# Designing a minibinder against a DUF4166 protein

The target is a DUF4166 domain-containing protein from Stappiaceae.

Target sequence: MPRTLYQTILGPELDKVPVEIRRMHSFARVAQGTADVIRGSSWGARLVCRLAKLPEARTGVPVETSFEPIAGGERWTRRFDGQPFQTDMMAGKGEAYPCMLERLGPFLFKMQVTASEQGIDITPAEVSLGPLSLPLCLAPRAVGRERVVNGRYSFSVEVTFPLIGKVFGYNGRLEPAVLIDDAETV

Starting binder: RRRRRRDDDDEFDDEEVYANARQFWMIFAMSGSPRAQRLARRLGRLLERGQREGFDIDEYEEVIAEAFR

Folding the sequences together gives this model.
């Protein structure tokens, strides 16, 4: 039943990760927990956050994450104290590495997804604006990590622009709350 | 310290503003997208005028907002 995004792009590699991460990406429809949202402090970072309508900075707030199937991927919605931040994560196609795509504003992010005993690492592979890839020195970067900390699924994301610096990030911990197939897992 | 329309904007550095604008100008100019090329031309004119007449923050914000729309 390869229905989730990570099951699709990672296949057997998903078996390498800790059970808490594998369970999150195999069986969770909705997860809940606590998160921080961090905005960059520079003038440029605050402007981008405001104009791109990124979530407001918050500390230790309730977070809800949903993983909804869509054609070719998943819609991930995080609600930070009710404030939504939604992205469509598309499965990348190719055989070089597990890959997913995300559009944020005018940018198309192609990201490598790496599974290991530590967890999941999401690293930039390519950023495009229209048909052309941007040089690394100009491209915004999005980096993500999923780990198990004190027995709990934990996540972090950071977005930076070269000259602006940190623009936006969030981190937190989650537990599955609503499962895709609750007859066997709930 | 940064200043906004509620006094934060009064603390921003002109050099930082120009550097940020040039960064977006280069990003949009290197795109193959007609839309991004149009934004690049607006930023180019804004940067050129800014050197002579002062930088128009409101127009810059409009360009960046459109890019993320």
């Amino acid at each position: 039943m390869p229905r989730t995004l990570y099951q699709t792009i990672l296949g057997p590699e998903l078996d390498k990760v800790p059970v808490e991460i594998r369970r999150m990406h195999s069986f969770a429809r909705v997860a809940q927990g606590t998160a921080d949202v961090i905005r960059g402090s520079s003038w440029g970072a605050r402007l981008v956050c405001r104009l791109a309508k990124l979530p407001e900075a918050r500390t230790g707030v309730p977070v809800e994450t949903s993983f909804e199937p869509i054609a070719g991927g998943e819609r991930w919605t995080r609600r930070f104290d009710g404030q939504p931040f939604q992205t469509d994560m598309m499965a990348g196609k190719g055989e070089a590495y597990p890959c997913m795509l995300e559009r944020l504003g005018p940018f198309l992010f192609k990201m490598q997804v790496t599974a290991s005993e530590q967890g999941i690492d999401i690293t930039p592979a390519e950023v495009s604006l229209g048909p052309l890839s941007l040089p690394l020195c100009l491209a915004p970067r999005a980096v993500g990590r999923e780990r198990v900390v004190n027995g709990r699924y934990s996540f972090s994301v950071e977005v930076t622009f070269p000259l602006i610096g940190k623009v936006f990030g969030y981190n937190g911990r989650l537990e599955p709350a609503v499962l895709i197939d609750d007859a066997e897992t709930v | 310290r940064r200043r906004r329309r509620r006094d934060d904007d009064d603390e921003f550095d002109d050099e930082e503003v120009y550097a940020n604008a040039r960064q977006f100008w280069m990003i949009f100019a290197m795109s193959g997208s007609p839309r991004a090329q149009r934004l690049a031309r607006r930023l180019g004119r804004l940067l050129e005028r800014g050197q002579r007449e002062g930088f128009d923050i409101d127009e810059y914000e409009e360009v960046i907002a459109e890019a993320f729309r």

All structures here are computed, and each gain or loss in binding reflects a prediction of the interface rather than a measurement.

## The binder's second strand and first helix

What happens with Asp10Glu in the binder's second strand and Ala19Arg in its first helix?

Result: The mutant is predicted to bind better, and it becomes the parent sequence. Glu10 just reaches target Trp43, whereas Asp10 has no lasting contact. Arg19 rests against target Leu163 and hydrogen-bonds to its backbone, where alanine only grazes it. Binder Gln23 also gains a bond to the backbone of target Leu138. Longer reach may help at either changed position.

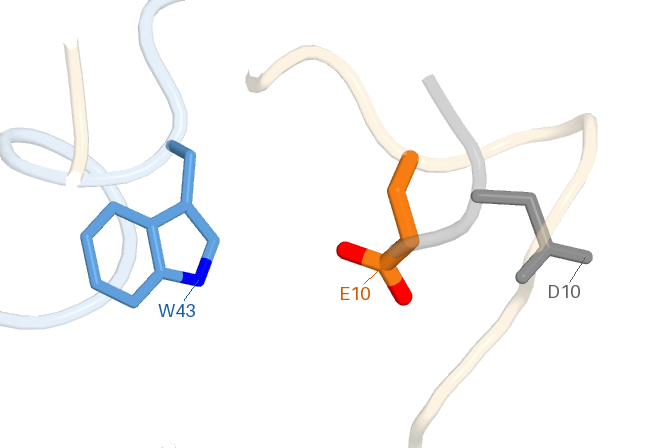
Asp10Glu beside target Trp43, with the old side chain gray, the new one orange and target residues blue. Here and below, any dashes link polar atoms that lie close in one sampled model; the description keeps to bonds found in a majority of the models.

How does the first helix take Glu16Ala with Gln23Arg?

Result: Predicted affinity is far lower, and the parent sequence stays. In the parent, Glu16 hydrogen-bonds to the backbone of target Trp43 and Gly44, and Gln23 to that of target Leu138 and Leu163. The mutant cannot be placed reliably. Alanine cannot make such side-chain bonds, and arginine may be too long to replace glutamine, but either change could be responsible.

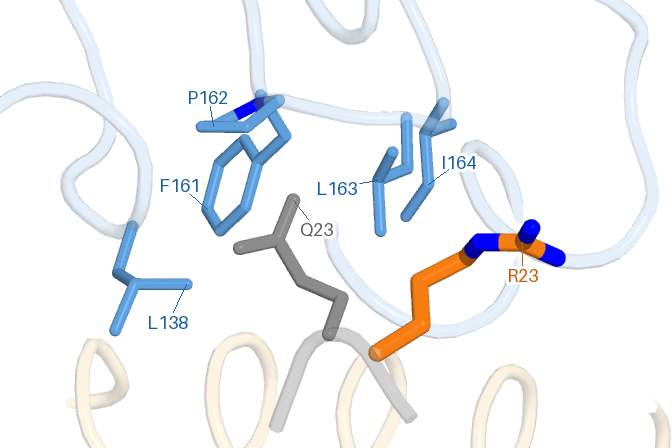
Gln23Arg with target Leu138, Phe161, Pro162, Leu163 and Ile164.

What about Arg22Met and Met30Ala, in the same helix?

Result: The modelled interface improves, and both changes are kept. Position 22 only brushes target Leu163, before and after. Ala30 trades methionine's contact with target Pro135 for light touches along that stretch. Binder Met26 now meets target Leu163, and binder Ser31 forms a backbone-to-backbone hydrogen bond with target Leu132. A smaller residue 30 may let the helix settle closer, though its effect is not isolated.

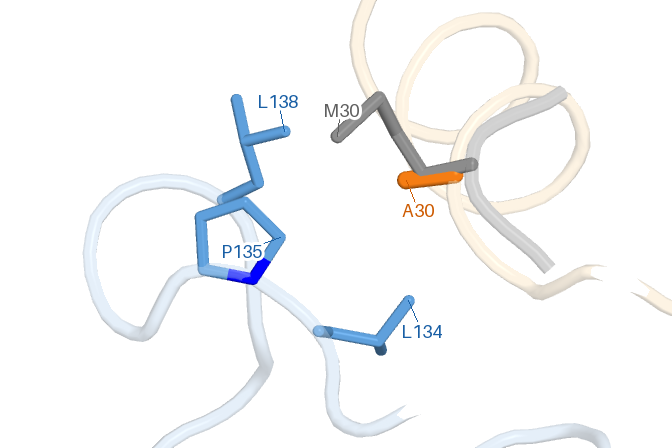
Met30Ala with target Leu134, Pro135 and Leu138.

## The third helix and the far end of the first

Can methionine serve in the third helix, as Ile64Met and Phe68Met?

Result: The modelled interface deteriorates sharply, so neither change is kept. Phe68 spans target Val48, Leu51, Ala52, Gly105 and Pro106, while Met68 holds only Leu51 and Pro106. Residue 64 shifts from target Leu51 to Leu47, and binder Arg19 and Ser31 lose their hydrogen bonds. A flexible chain probably covers this nonpolar patch less well than a broad ring.

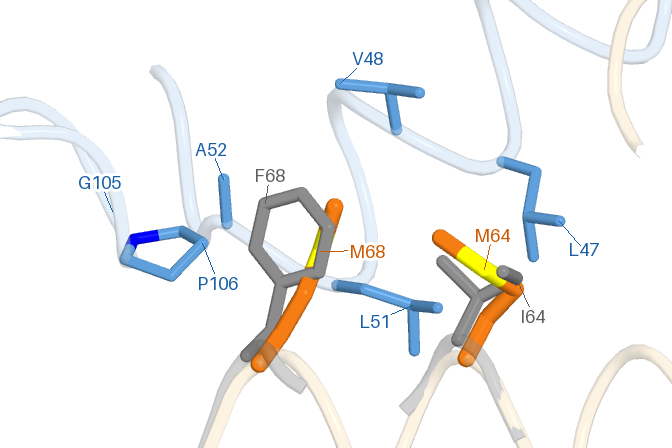
Phe68Met and Ile64Met with target Leu47, Val48, Leu51, Ala52, Gly105 and Pro106.

What does Gly32Val do in the loop after the first helix?

Result: This mutant is predicted to bind much worse and is dropped. Valine makes firmer contact with target Leu132 than glycine does, but neighbouring binder Ser31 loses both its backbone bond to Leu132 and its contact with target Leu129. Glycine can adopt backbone angles that valine resists, and this turn may depend on them.

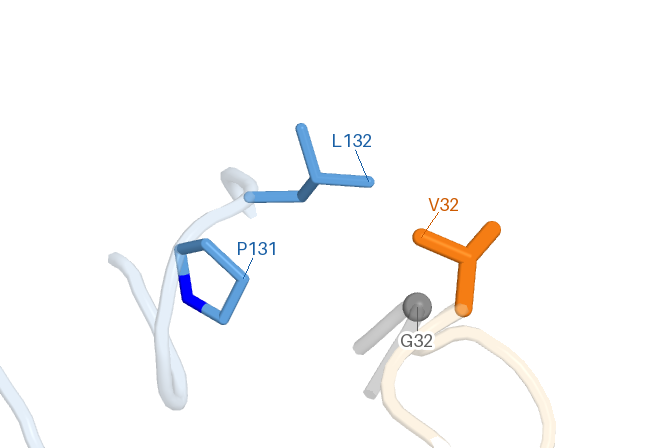
Gly32Val with target Pro131 and Leu132.

How does Ile27Met fare, late in the first helix?

Result: Predicted affinity is higher, and Met27 joins the parent sequence. Both side chains lie against target Phe107, Leu134 and Phe161, so the gain may come from unbranched methionine fitting this hydrophobic cluster more easily. Farther away, binder Glu10 gains a salt bridge with target Arg46 and binder Phe12 meets target Ser42. Binder Arg19 loses its bond to target Leu163, and binder Glu16 its bond to target Gly44.

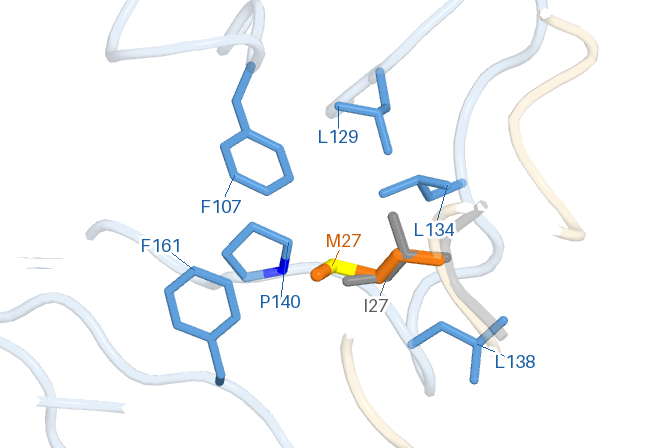
Ile27Met among target Phe107, Leu129, Leu134, Leu138, Pro140 and Phe161.

## Around the target's Trp43 helix

What follows from Phe28Leu in the first helix and Glu61Asn in the third?

Result: The mutant is predicted to bind far worse, leaving the parent sequence in place. In the parent, Phe28 leans on target Leu129, while Glu61 hydrogen-bonds to target Trp43, touches Leu47 and forms a salt bridge with Arg50. No dependable placement emerges for the mutant. Short, neutral asparagine cannot supply that salt bridge, although the smaller Leu28 may also contribute.

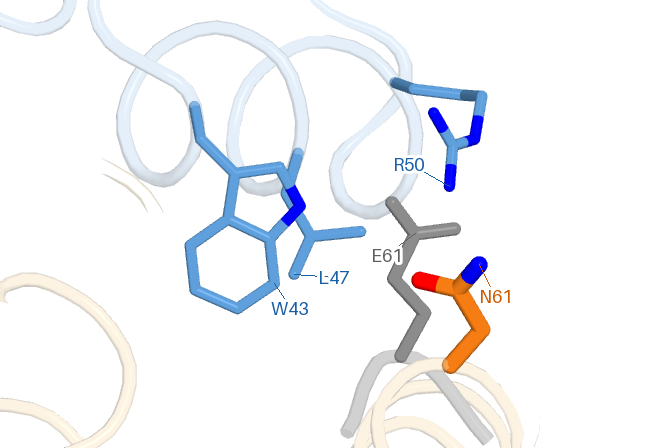
Glu61Asn, laid onto the parent's pose, with target Trp43, Leu47 and Arg50.

How do the binder's strands respond to Arg6Tyr and Glu10Lys?

Result: Predicted affinity is lower, and the pair is discarded. Tyr6 removes a positive charge from near target Arg50, but finds no stable partner. Lys10 gives up the salt bridge with target Arg46, and binder Phe12 loses target Ser42 and Arg46. Putting a positive residue where an acid paired with arginine is the likelier cause.

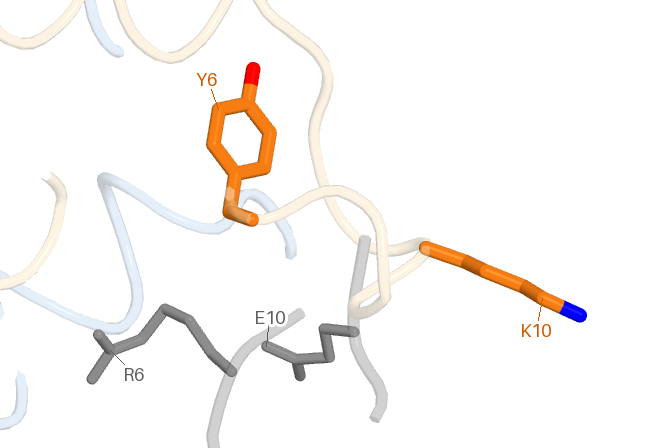
Glu10Lys and Arg6Tyr, with no target residue near enough to be drawn.

What is the effect of Ile57Leu in the third helix?

Result: The modelled interface deteriorates greatly, and Ile57 stays. Both isomers touch target Trp43, so the local contacts do not explain the size of the loss. Binder Glu10 loses its salt bridge and binder Phe12 its contacts with target Ser42 and Arg46, which suggests that different branching here shifts how the binder sits.

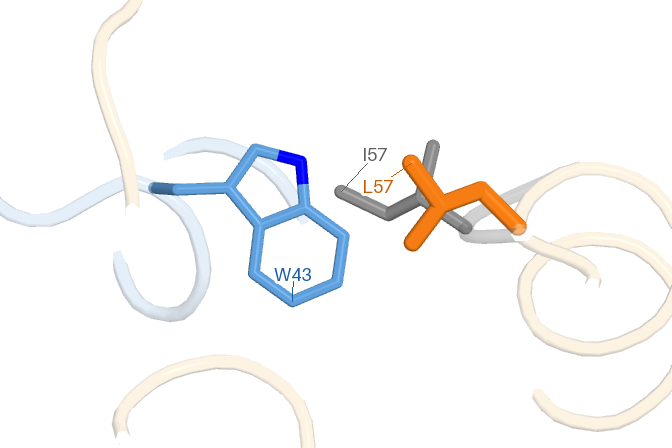
Ile57Leu beside target Trp43.

What if Ala21Val in the first helix accompanies Ala65Val in the third?

Result: This mutant is predicted to bind worse and is not carried forward. Residue 21 still meets target Trp43 and residue 65 target Leu51, so the extra bulk finds no new partners. Binder Glu10 loses target Arg46, and binder Ser31 loses target Leu129. Valine may crowd these sites, and it generally suits helices less well than alanine.

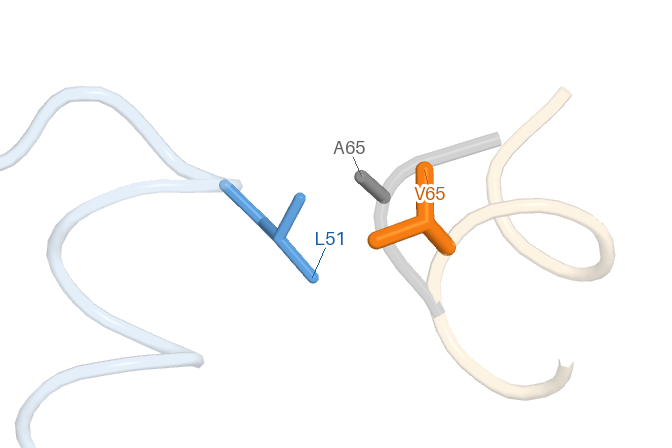
Ala65Val beside target Leu51.

How does the first helix handle Val17Met and Ala21Met?

Result: Predicted affinity falls, so the parent sequence is unchanged. Met17 retains valine's contact with target Trp43, but Met21 loses the one alanine makes. Binder Phe12 and Glu16 also slip away from target Ser42. Both mutants that enlarge residue 21 do worse, hinting at limited room, though each carries a second change.

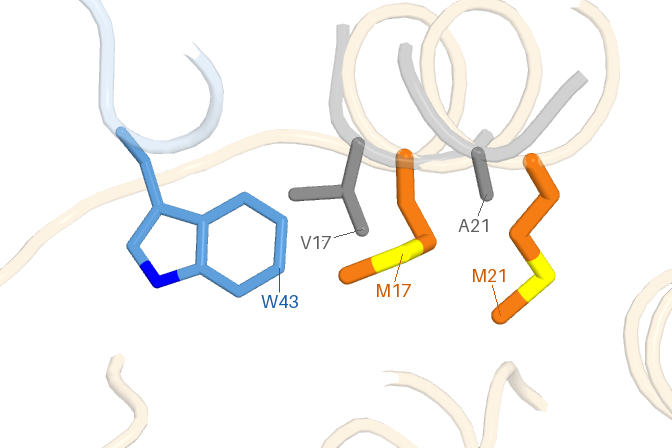
Val17Met and Ala21Met with target Trp43.

What comes of Arg6Gln in the first strand with Ala30Val in the first helix?

Result: Predicted affinity is about the same, and the parent sequence is retained. Gln6 removes the like charge near target Arg50 without forming a lasting contact. Val30, like alanine, only skims target Leu132, Leu134, Pro135 and Leu138. Unless the effects cancel, that repulsion costs little and position 30 accepts either small side chain.

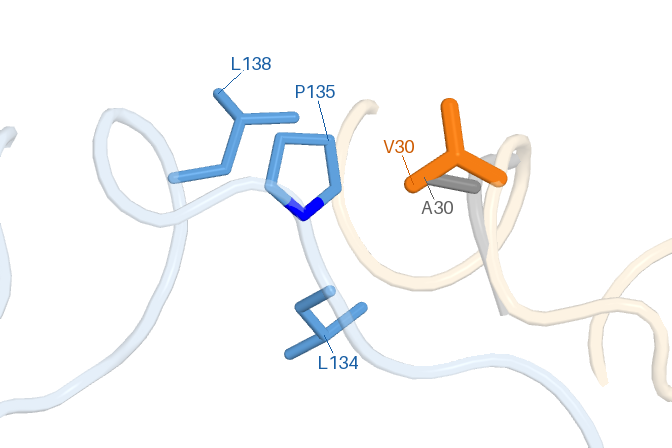
Ala30Val with target Leu134, Pro135 and Leu138.

Where do Met22Tyr in the first helix and Glu61Leu in the third lead?

Result: The mutant is predicted to bind much worse and is set aside. Tyr22 stays at the fringe of target Leu163. Leu61 still touches target Trp43 and Leu47, but cannot make glutamate's hydrogen bond to Trp43 or salt bridge with target Arg50. Binder Asn20 and Ser31 lose hydrogen bonds too. Both mutants lacking Glu61 fare badly, suggesting that its carboxylate matters, though neither isolates it.

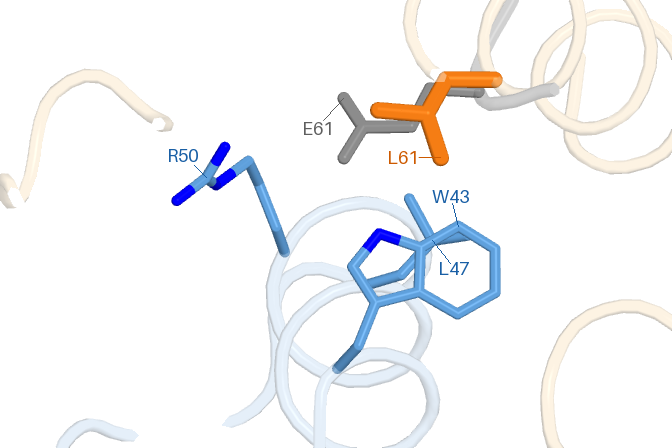
Glu61Leu with target Trp43, Leu47 and Arg50.

## The third helix and the strands

What about Met22Phe in the first helix with Ile64Leu in the third?

Result: The modelled interface deteriorates, and both changes are dropped. Phe22 makes no more of target Leu163 than methionine does. Leu64 keeps target Leu47 but exchanges Trp43 for Leu51, while binder Phe12 and Glu16 lose target Ser42. Binder Arg19 and Ser31 gain hydrogen bonds, evidently without compensating. Isoleucine's shape may suit the surface beside Trp43 better.

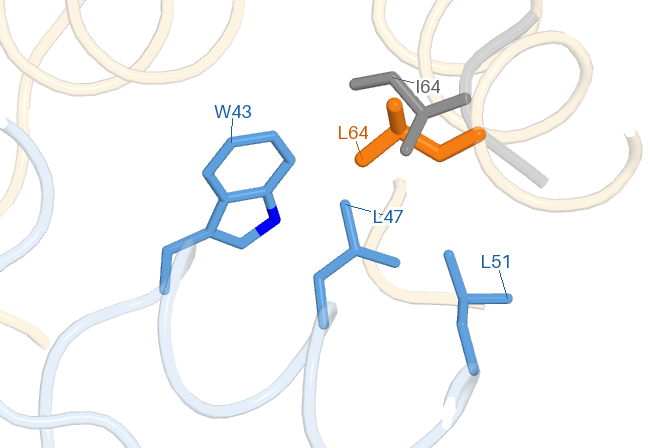
Ile64Leu with target Trp43, Leu47 and Leu51.

What does Arg4Tyr do in the first strand?

Result: The modelled interface is essentially unchanged, so Arg4 remains. Neither side chain holds a contact with the target, which probably explains why exchanging a charge for an aromatic ring matters so little.

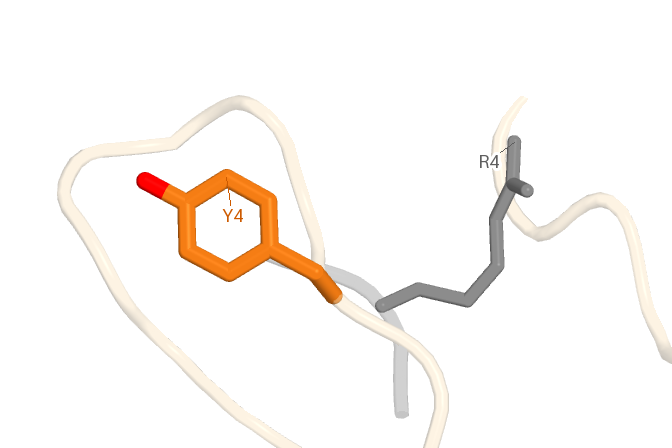
Arg4Tyr, with no target residue near enough to be drawn.

How do Glu10Asp in the second strand and Ile64Asn in the third helix fare?

Result: Predicted affinity drops steeply, and the parent sequence stands. In the parent, Glu10 pairs with target Arg46 and Ile64 sits against target Trp43 and Leu47. The mutant's position on the target is uncertain. Aspartate keeps the charge but has less reach, and asparagine puts a polar amide at a hydrophobic site. Either could account for the loss.

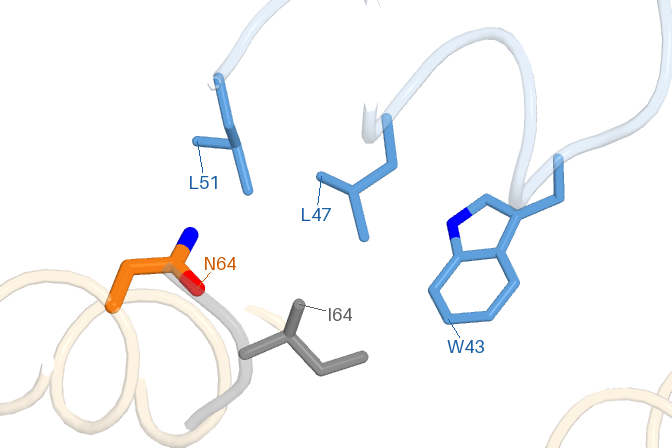
Ile64Asn, laid onto the parent's pose, with target Trp43, Leu47 and Leu51.

What happens with Phe68Ala alone, near the binder's C-terminus?

Result: The mutant is predicted to bind far worse, and Phe68 is kept. The parent's ring covers target Leu51, Ala52 and Pro106, while the alanine mutant has no reliable bound arrangement. This single change pins the loss on position 68, probably because a methyl group cannot cover that patch.

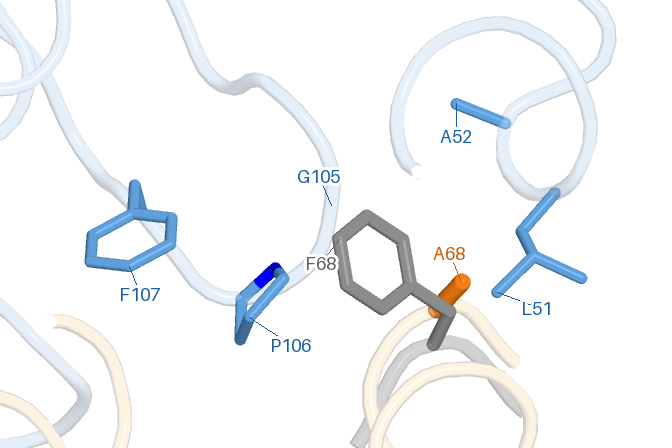
Phe68Ala with target Leu51, Ala52, Gly105, Pro106 and Phe107.

## What the target wants from a binder

The best design carries Asp10Glu, Ala19Arg, Arg22Met, Ile27Met and Met30Ala, and it is predicted to bind far better than the starting binder.

Final sequence: RRRRRRDDDEEFDDEEVYRNAMQFWMMFAASGSPRAQRLARRLGRLLERGQREGFDIDEYEEVIAEAFR

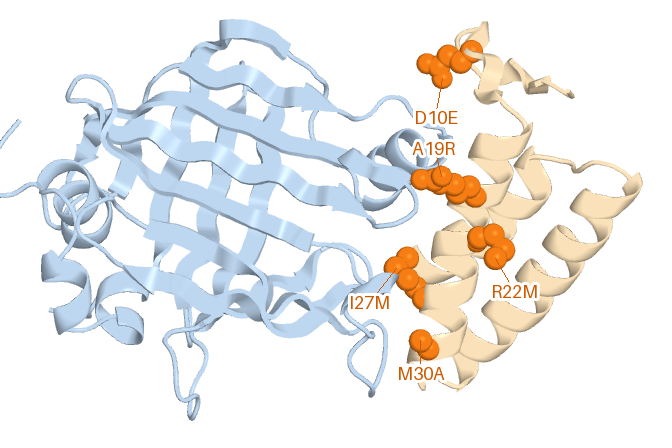
The final complex, with the target pale blue, the binder pale orange and side chains that differ from the start as orange spheres.

The predictions favor hydrophobic side chains of particular shapes. Single changes support binder Met27 against target Phe107, Leu134 and Phe161, binder Phe68 over target Leu51, Ala52 and Pro106, and binder Ile57 at target Trp43. Paired changes suggest keeping Ile64 and the compact Val17, Ala21 and Ala65 along the target's Trp43 helix.

Around this core, the predictions favor glutamates at binder positions 10 and 61, facing target Arg46 and Arg50. Binder Glu16, Asn20 and Gln23 hydrogen-bond to target backbone, as does the backbone of Ser31, beside a Gly32 that is best left alone. Evidence for the glutamates and Gln23 comes only from paired changes. Binder positions 4, 6 and 30 appear more tolerant.

The predictions argue against removing the ring at 68, putting valine at 32, losing the acids that face the target's arginines, and assuming that leucine can stand in for isoleucine.